# Side-chain replacements in a nanobody against a DUF1797 protein

The target is a DUF1797 domain-containing protein from Lactobacillales.

Target sequence: MTSSQLVAIIKRLEAMTEATDNEIQVRRFEKEGVEKCTVTYDKSTETFELTETDTQQHYQFDNIDIVAMEIYDLIQ

Starting nanobody binder, numbered sequentially along the chain: QVQLQESGGGLVQPGGSLRLSCAASGFTFSDYIMSWVRQAPGEGREWVSSILYNGLFTWYADSVKGRFTIARDNVKNTLYLLMDSLKSDDTAVYYCAKGATRHKLFDFDYWGQGTQVTVSS

A model of the two together, with the target as the first chain:
């Protein structure tokens, strides 16, 4: 049985939300060593911001499930 | 030109069931998160449920979880709310709300006119 990629993404995102006294939380997501997006979390607004590497487009997400699925799609 | 028209409300006894519908036009329905929001007399609006653009994820307020089911038909451009085990606290005007983007659950830009649901013994 292989590990769930989506579970791994969600665990990384949850860690970002649970940081209490850290600096800006940033996570980099890759497909085969190539960066596809970076994600930051703003605790004061409880939002994630995804930056798509190829387009430099920024998207804001207010729910962990939605951003996780977007990351999953980008790294396939 | 975005239009959302709710229907299916009515008077029902406690424990009863209703199915609400929301006919959508003027936008690409399958690109957006859709939501139900309700407003009881003299109260603010309360989010009820949302469904992802492709229908694969649903979210519910704790007050309705296990009793209500949100669904969408992206071919017919219709949003549904199946309400079971209705209680007097569910009495409200129910609104269909269009998400502003496909990325946020709580960012609505268009609303329907609402349909009244009344639960009384």
């Amino acid at each position: 049985m292989t590990s769930s990629q989506l579970v791994a993404i969600i665990k990384r995102l949850e860690a970002m939300t649970e940081a209490t006294d850290n600096e800006i939380q940033v996570r980099r997501f890759e497909k085969e060593g190539v960066e596809k997006c970076t994600v930051t979390y703003d605790k004061s607004t409880e939002t994630f911001e995804l930056t798509e590497t190829d387009t430099q487009q920024h998207y804001q997400f207010d729910n962990i499930d939605i951003v996780a699925m977007e990351i999953y799609d980008l790294i396939q | 030109q975005v239009q959302l028209q709710e229907s299916g409300g009515g008077l029902v006894q406690p424990g009863g069931s209703l199915r609400l519908s929301c006919a959508a036009s003027g936008f690409t329905f399958s690109d957006y998160i859709m939501s139900w929001v309700r407003q009881a007399p003299g109260e603010g609006r309360e989010w009820v449920s949302s469904i992802l653009y492709n229908g694969l994820f649903t979210w519910y307020a704790d007050s309705v979880k296990g009793r209500f089911t949100i669904a969408r038909d992206n071919v017919k451009n219709t949003l549904y709310l199946l309400m079971d085990s209705l209680k007097s606290d569910d009495t409200a005007v129910y609104y269909c709300a269009k998400g502003a983007t496909r990325h946020k659950l709580f960012d609505f830009d268009y609303w329907g006119q609402g349909t009244q649901v009344t639960v009384s013994s």

All structures and changes in binding described here are computational predictions, and none has been checked by experiment.

## Round 1: p.Phe57Ile + p.His103Ile

The pair p.Phe57Ile + p.His103Ile is predicted to be severely damaging, so the starting design remains the baseline. In that design, Phe57 of CDR2 rests against the target's helical Asp65 and Met69, while His103 of CDR3 meets the target's strand residues Tyr59 and Phe61. With both rings exchanged for branched aliphatic groups, the binder cannot be placed reliably. Flat side chains may suit these patches better, but the loss cannot be assigned to either replacement.

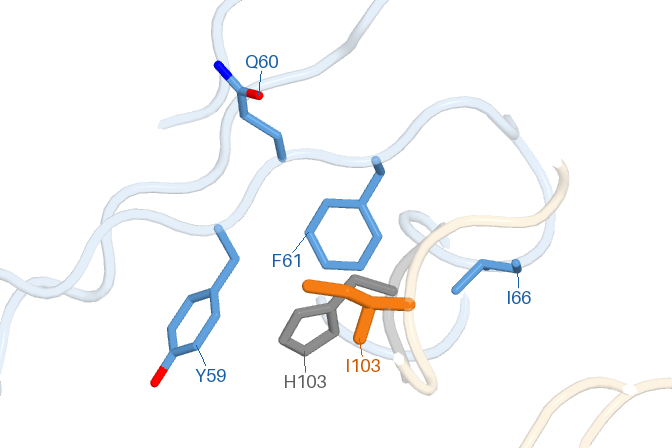
Close-up of p.His103Ile, with the old side chain in gray, the new one in orange, and target Tyr59, Gln60, Phe61 and Ile66 in blue. The close-ups each come from a single predicted structure, whose polar contacts are dashed; the text counts only contacts that most of the models share.

## Round 2: p.His103Met + p.Leu105Arg

Combining p.His103Met + p.Leu105Arg is also predicted to be severely damaging, and neither is kept. Binder Leu105 lies against target Asn63 and Ile66, and its backbone hydrogen-bonds to target Asp62. The variant has no dependable binding mode. A long, charged arginine may fit poorly beside the nonpolar Ile66, although removing the binder's His103 ring could also contribute.

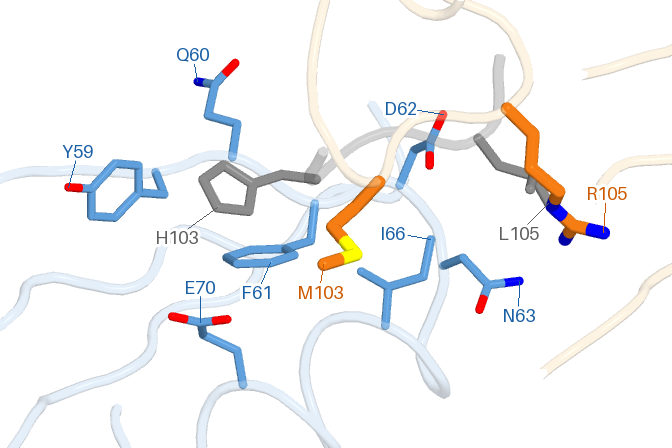
The p.His103Met + p.Leu105Arg variant is laid onto the baseline pose, near target residues including Tyr59, Phe61, Asn63 and Ile66.

## Round 3: p.Thr101Ser

The replacement p.Thr101Ser is predicted to be tolerated, with essentially no change. Neither threonine nor serine at this CDR3 position makes a lasting contact with the target, which probably explains why losing a methyl group matters so little. The baseline keeps Thr101.

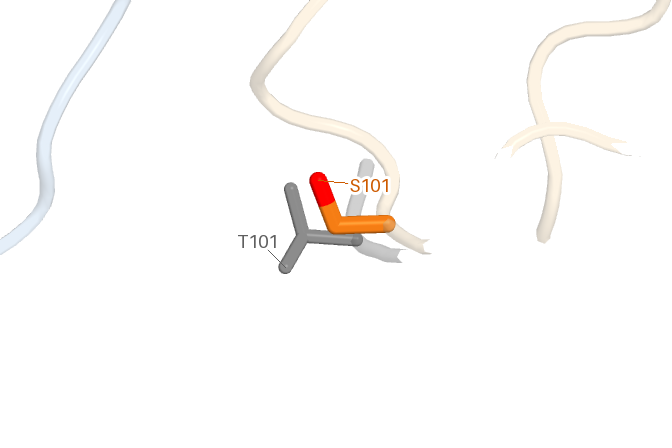
Close-up of p.Thr101Ser, with no target residue near enough to be drawn.

## Round 4: p.His103Arg + p.Lys104Met

Together, p.His103Arg + p.Lys104Met are predicted to be advantageous, and the variant becomes the baseline. Binder Arg103 preserves the packing against target Tyr59 and Phe61 and adds a salt bridge to target Glu70. Arginine suits such a site because it offers a flat surface to aromatic rings and a positive charge to a carboxylate.

Binder Met104 gives up the lysine's hydrogen bond to target Gln60, but still lies against target Gln60 and Asp62 and now reaches Phe61 as well. The salt bridge, the added nonpolar contact or both could account for the gain.

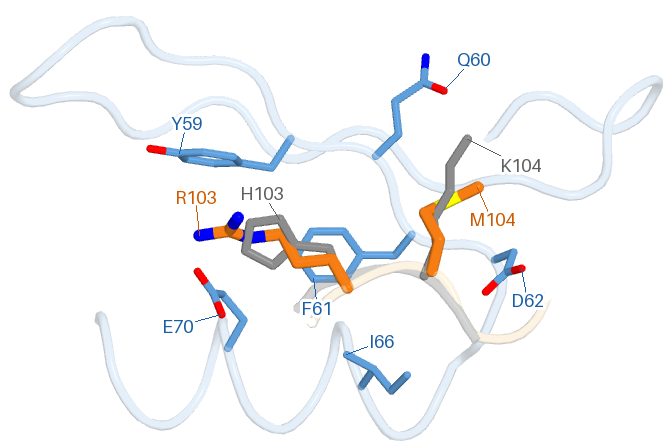
The replacements p.His103Arg + p.Lys104Met appear with target Tyr59, Gln60, Phe61, Asp62, Ile66 and Glu70.

## Round 5: p.Arg102Met + p.Arg103Trp

A severely damaging effect is predicted for p.Arg102Met + p.Arg103Trp, and the baseline stands. Binder Arg102 only grazes target Ile66, and methionine there finds no stable partner. Binder Trp103 lies against target Tyr59, Phe61 and Glu70 but cannot form the salt bridge.

Elsewhere, binder Trp59 gains packing against target Asp65, and binder Phe106 against target Asp62, without making up the loss. Removing two positive charges near an acidic surface is a plausible cause, though the share of each replacement is unknown.

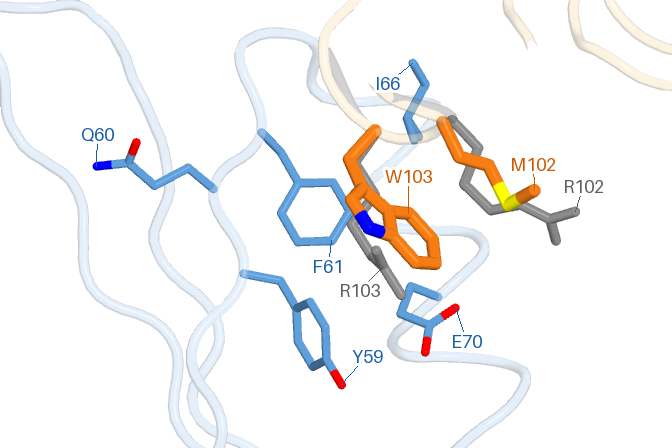
Target Tyr59, Gln60, Phe61, Ile66 and Glu70 are drawn around p.Arg102Met + p.Arg103Trp.

## Round 6: p.Arg103Phe

On its own, p.Arg103Phe is predicted to be damaging and is not carried forward. The phenyl ring contacts target Tyr59, Phe61 and Glu70, so the position keeps its neighbors while losing its salt bridge. This suggests that charge pairing with Glu70 supplies something that packing alone does not.

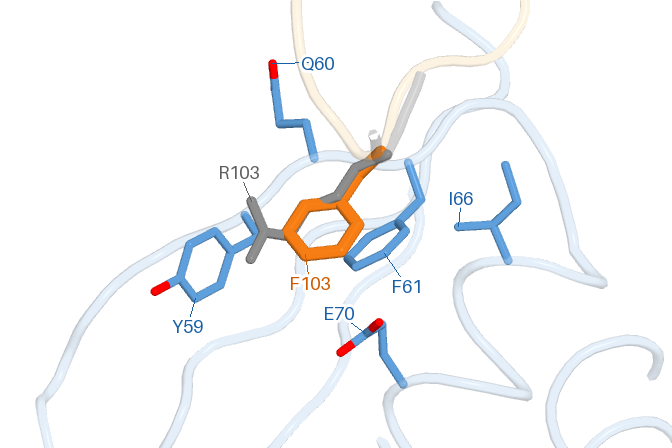
Close-up of p.Arg103Phe with target residues including Tyr59, Phe61 and Glu70.

## Round 7: p.Ile33Phe

In CDR1, p.Ile33Phe is predicted to be damaging, so the binder keeps Ile33. The isoleucine just brushes target Ile66, and the larger phenylalanine makes no consistent target contact. Binder Leu105 regains a contact with target Ile66 that the current baseline lacks, but binder Arg103 loses its salt bridge to target Glu70. The extra bulk may act indirectly by shifting CDR3.

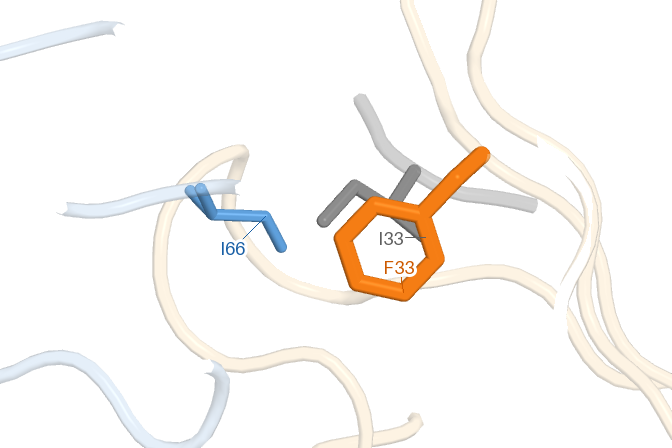
The replacement p.Ile33Phe is shown beside target Ile66.

## Round 8: p.Leu105His

The prediction for p.Leu105His is that it is severely damaging, which leaves the baseline unchanged. Binder Leu105 sits against target Asn63 and makes a backbone hydrogen bond to target Asp62, whereas the histidine variant yields no trustworthy complex. Histidine has the same backbone groups, so the likely difficulty is the shape or polarity of its ring.

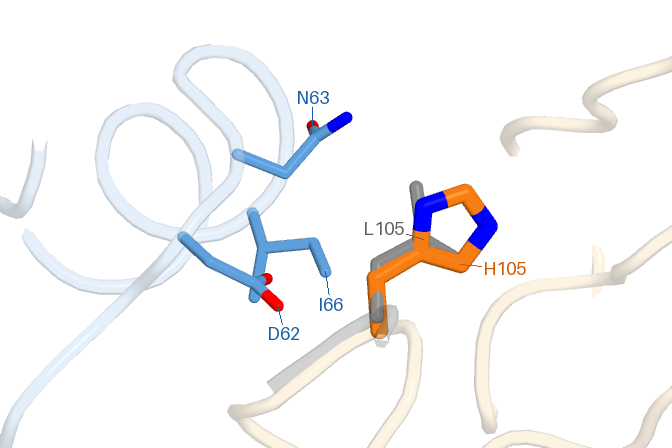
Close-up of p.Leu105His with target Asp62, Asn63 and Ile66.

## Round 9: p.Leu105Tyr

At the same position, p.Leu105Tyr is predicted to be severely damaging and is dropped. No convincing arrangement emerges, so the fate of the leucine's contacts with target Asp62 and Asn63 cannot be read. Taken with histidine, tyrosine suggests that this site is poorly suited to rigid rings bearing polar groups.

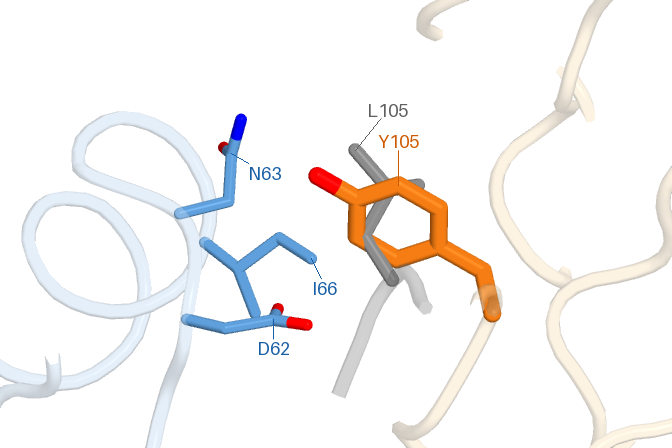
The p.Leu105Tyr variant is superimposed on the baseline pose, with target Asp62, Asn63 and Ile66.

## Round 10: p.Ile33Tyr + p.Met104Tyr

The double replacement p.Ile33Tyr + p.Met104Tyr is predicted to be severely damaging, and the baseline holds. Binder Met104 lies along target Gln60, Phe61 and Asp62, while binder Ile33 is at the fringe of target Ile66. With both tyrosines, the binder's placement becomes uncertain. Crowding at position 33 would agree with round 7, but losing the flexible methionine may matter too.

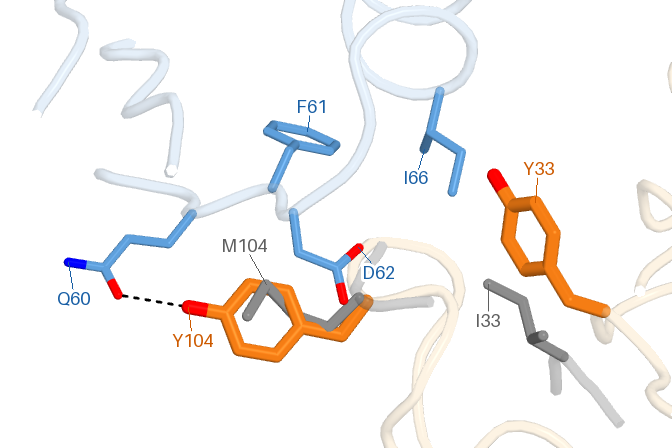
The replacements p.Ile33Tyr + p.Met104Tyr appear with target Gln60, Phe61, Asp62 and Ile66.

## Round 11: p.Phe57Asn + p.Arg103Leu

Introducing p.Phe57Asn + p.Arg103Leu is predicted to be severely damaging, and both are discarded. The variant gives no reliable structure to inspect. By inference, the small, polar asparagine cannot cover target Asp65 and Met69 as phenylalanine does, and leucine has no charge to offer target Glu70. Either deficit might dominate.

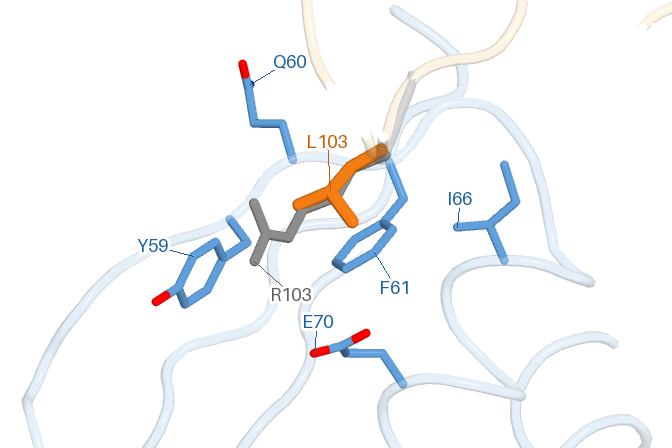
Close-up of p.Arg103Leu among target Tyr59, Gln60, Phe61, Ile66 and Glu70.

## Round 12: p.Arg103Tyr

The single replacement p.Arg103Tyr is predicted to be damaging, so arginine stays. Like phenylalanine, tyrosine rests against target Tyr59, Phe61 and Glu70 without a salt bridge. Its hydroxyl could in principle hydrogen-bond to the carboxylate, but no such bond appears in the model. A neutral polar group seems an inadequate substitute for the charge.

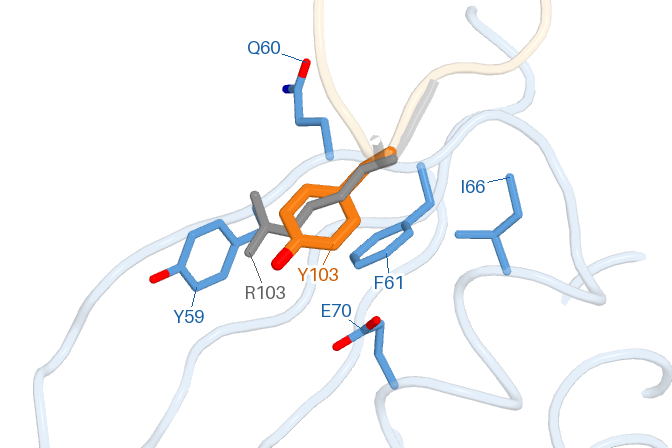
The replacement p.Arg103Tyr is shown with target residues including Tyr59, Phe61 and Glu70.

## Round 13: p.Leu105Ile

The replacement p.Leu105Ile is predicted to be advantageous and joins the baseline. Binder Ile105 keeps the backbone hydrogen bond to target Asp62 and the contact with target Asn63, and adds packing against target Ile66. Isoleucine is the same size as leucine but branches nearer the backbone, which may fit this nonpolar patch more closely. The gain comes even though binder Trp59 loses its hydrogen bond to target Asp65.

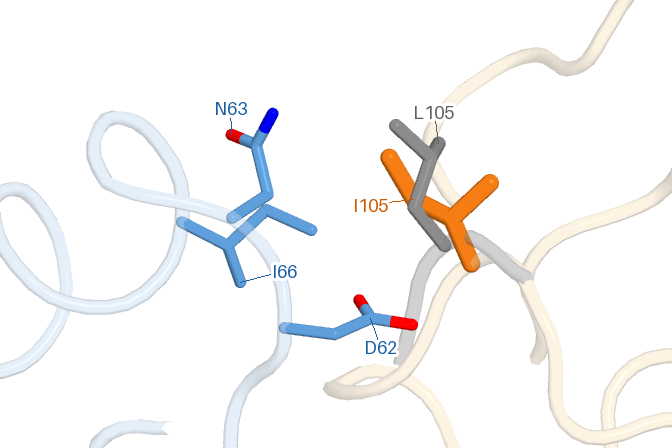
Target Asp62, Asn63 and Ile66 are drawn around p.Leu105Ile.

## Round 14: p.Met104Gly

A severely damaging result is predicted for p.Met104Gly, and methionine is retained. Glycine removes the side chain that spans target Gln60, Phe61 and Asp62, and the binder no longer docks in a well-defined way. Besides losing packing, it may loosen CDR3 just before binder Ile105 and Phe106, whose backbones hydrogen-bond to target Asp62.

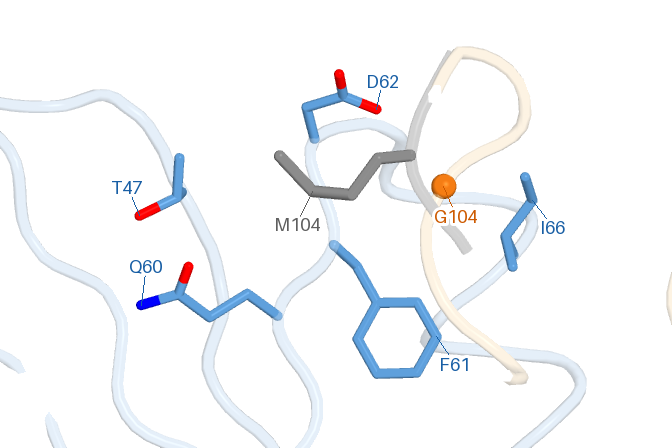
Close-up of p.Met104Gly with target Thr47, Gln60, Phe61, Asp62 and Ile66.

## Round 15: p.Arg102Tyr + p.Ile105Leu

Jointly, p.Arg102Tyr + p.Ile105Leu are predicted to be damaging, and the baseline is unchanged. Binder Tyr102 forms a hydrogen bond to target Glu70, while binder Arg103 loses its salt bridge to that residue, perhaps through competition.

Binder Leu105 retains the contacts with target Asp62 and Asn63, but both it and binder Leu52 now miss target Ile66. The hydrogen bond from binder Trp59 to target Asp65 returns. Since the leucine reverses round 13, it could explain the decline by itself, and the tyrosine's effect remains unresolved.

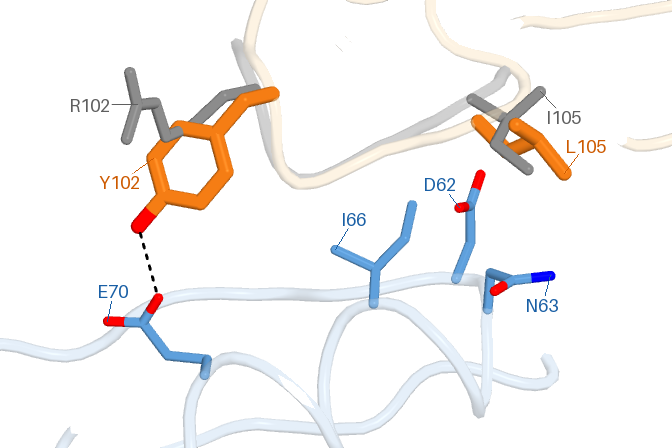
The replacements p.Arg102Tyr + p.Ile105Leu appear with target Asp62, Asn63, Ile66 and Glu70.

## Round 16: p.Phe57His + p.Arg102Tyr

The combination p.Phe57His + p.Arg102Tyr is predicted to be severely damaging and is not adopted. In the baseline, binder Phe57 covers target Asp65 and Met69, and binder Arg102 only skims target Ile66. The variant cannot be positioned with confidence. The smaller, more polar histidine may be a poor partner for target Met69, but neither replacement is examined alone.

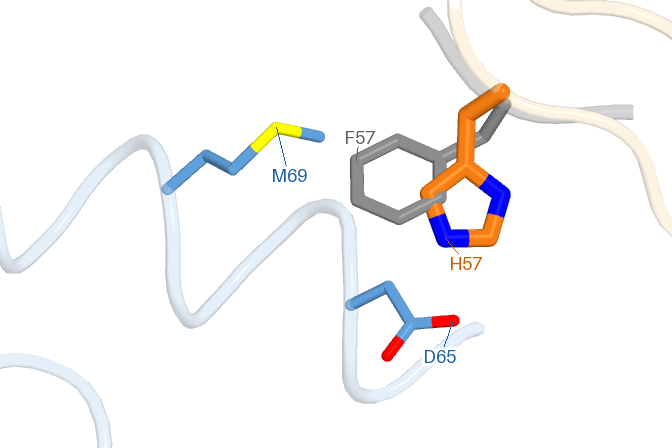
Close-up of p.Phe57His with target Asp65 and Met69.

## The resulting design: p.His103Arg + p.Lys104Met + p.Leu105Ile

The best design overall is the baseline established in round 13. Its replacements together are predicted to be strongly advantageous relative to the start, and its interface is modelled with moderate confidence.

Final sequence: QVQLQESGGGLVQPGGSLRLSCAASGFTFSDYIMSWVRQAPGEGREWVSSILYNGLFTWYADSVKGRFTIARDNVKNTLYLLMDSLKSDDTAVYYCAKGATRRMIFDFDYWGQGTQVTVSS

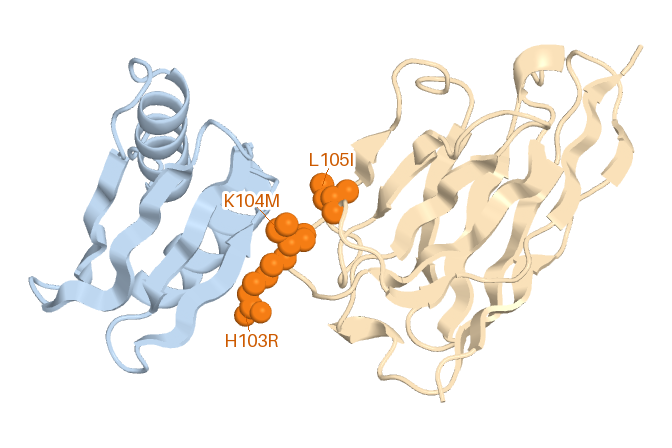
The whole final complex is shown with the target in pale blue, the binder in pale orange, and the side chains from p.His103Arg + p.Lys104Met + p.Leu105Ile as orange spheres.

## What the target wants from a binder

The predictions favor a CDR3 that combines close packing with a well-placed charge. At binder position 103 they prefer arginine, which lies against target Tyr59 and Phe61 while pairing with Glu70. At 104 they support a long, flexible side chain such as methionine along target Gln60, Phe61 and Asp62. At 105 they prefer a branched aliphatic group against target Asn63 and Ile66, with isoleucine ahead of leucine. The backbones of binder residues 105 and 106 tie the loop to target Asp62.

In CDR2, the binder's hydrophobic Leu52, Phe57 and Trp59 together cover target Asn63, Asp65, Ile66 and Met69. Keeping phenylalanine at 57 appears prudent, although it is only ever replaced alongside another residue, and positions 52 and 59 are never varied.

The predictions disfavor neutral aromatic residues at binder position 103, glycine at 104, polar rings at 105 and aromatic bulk at 33. They also caution against judging a design by a new hydrogen bond or contact alone: every variant that gives up the salt bridge to target Glu70 is predicted to fare worse, whatever it gains elsewhere.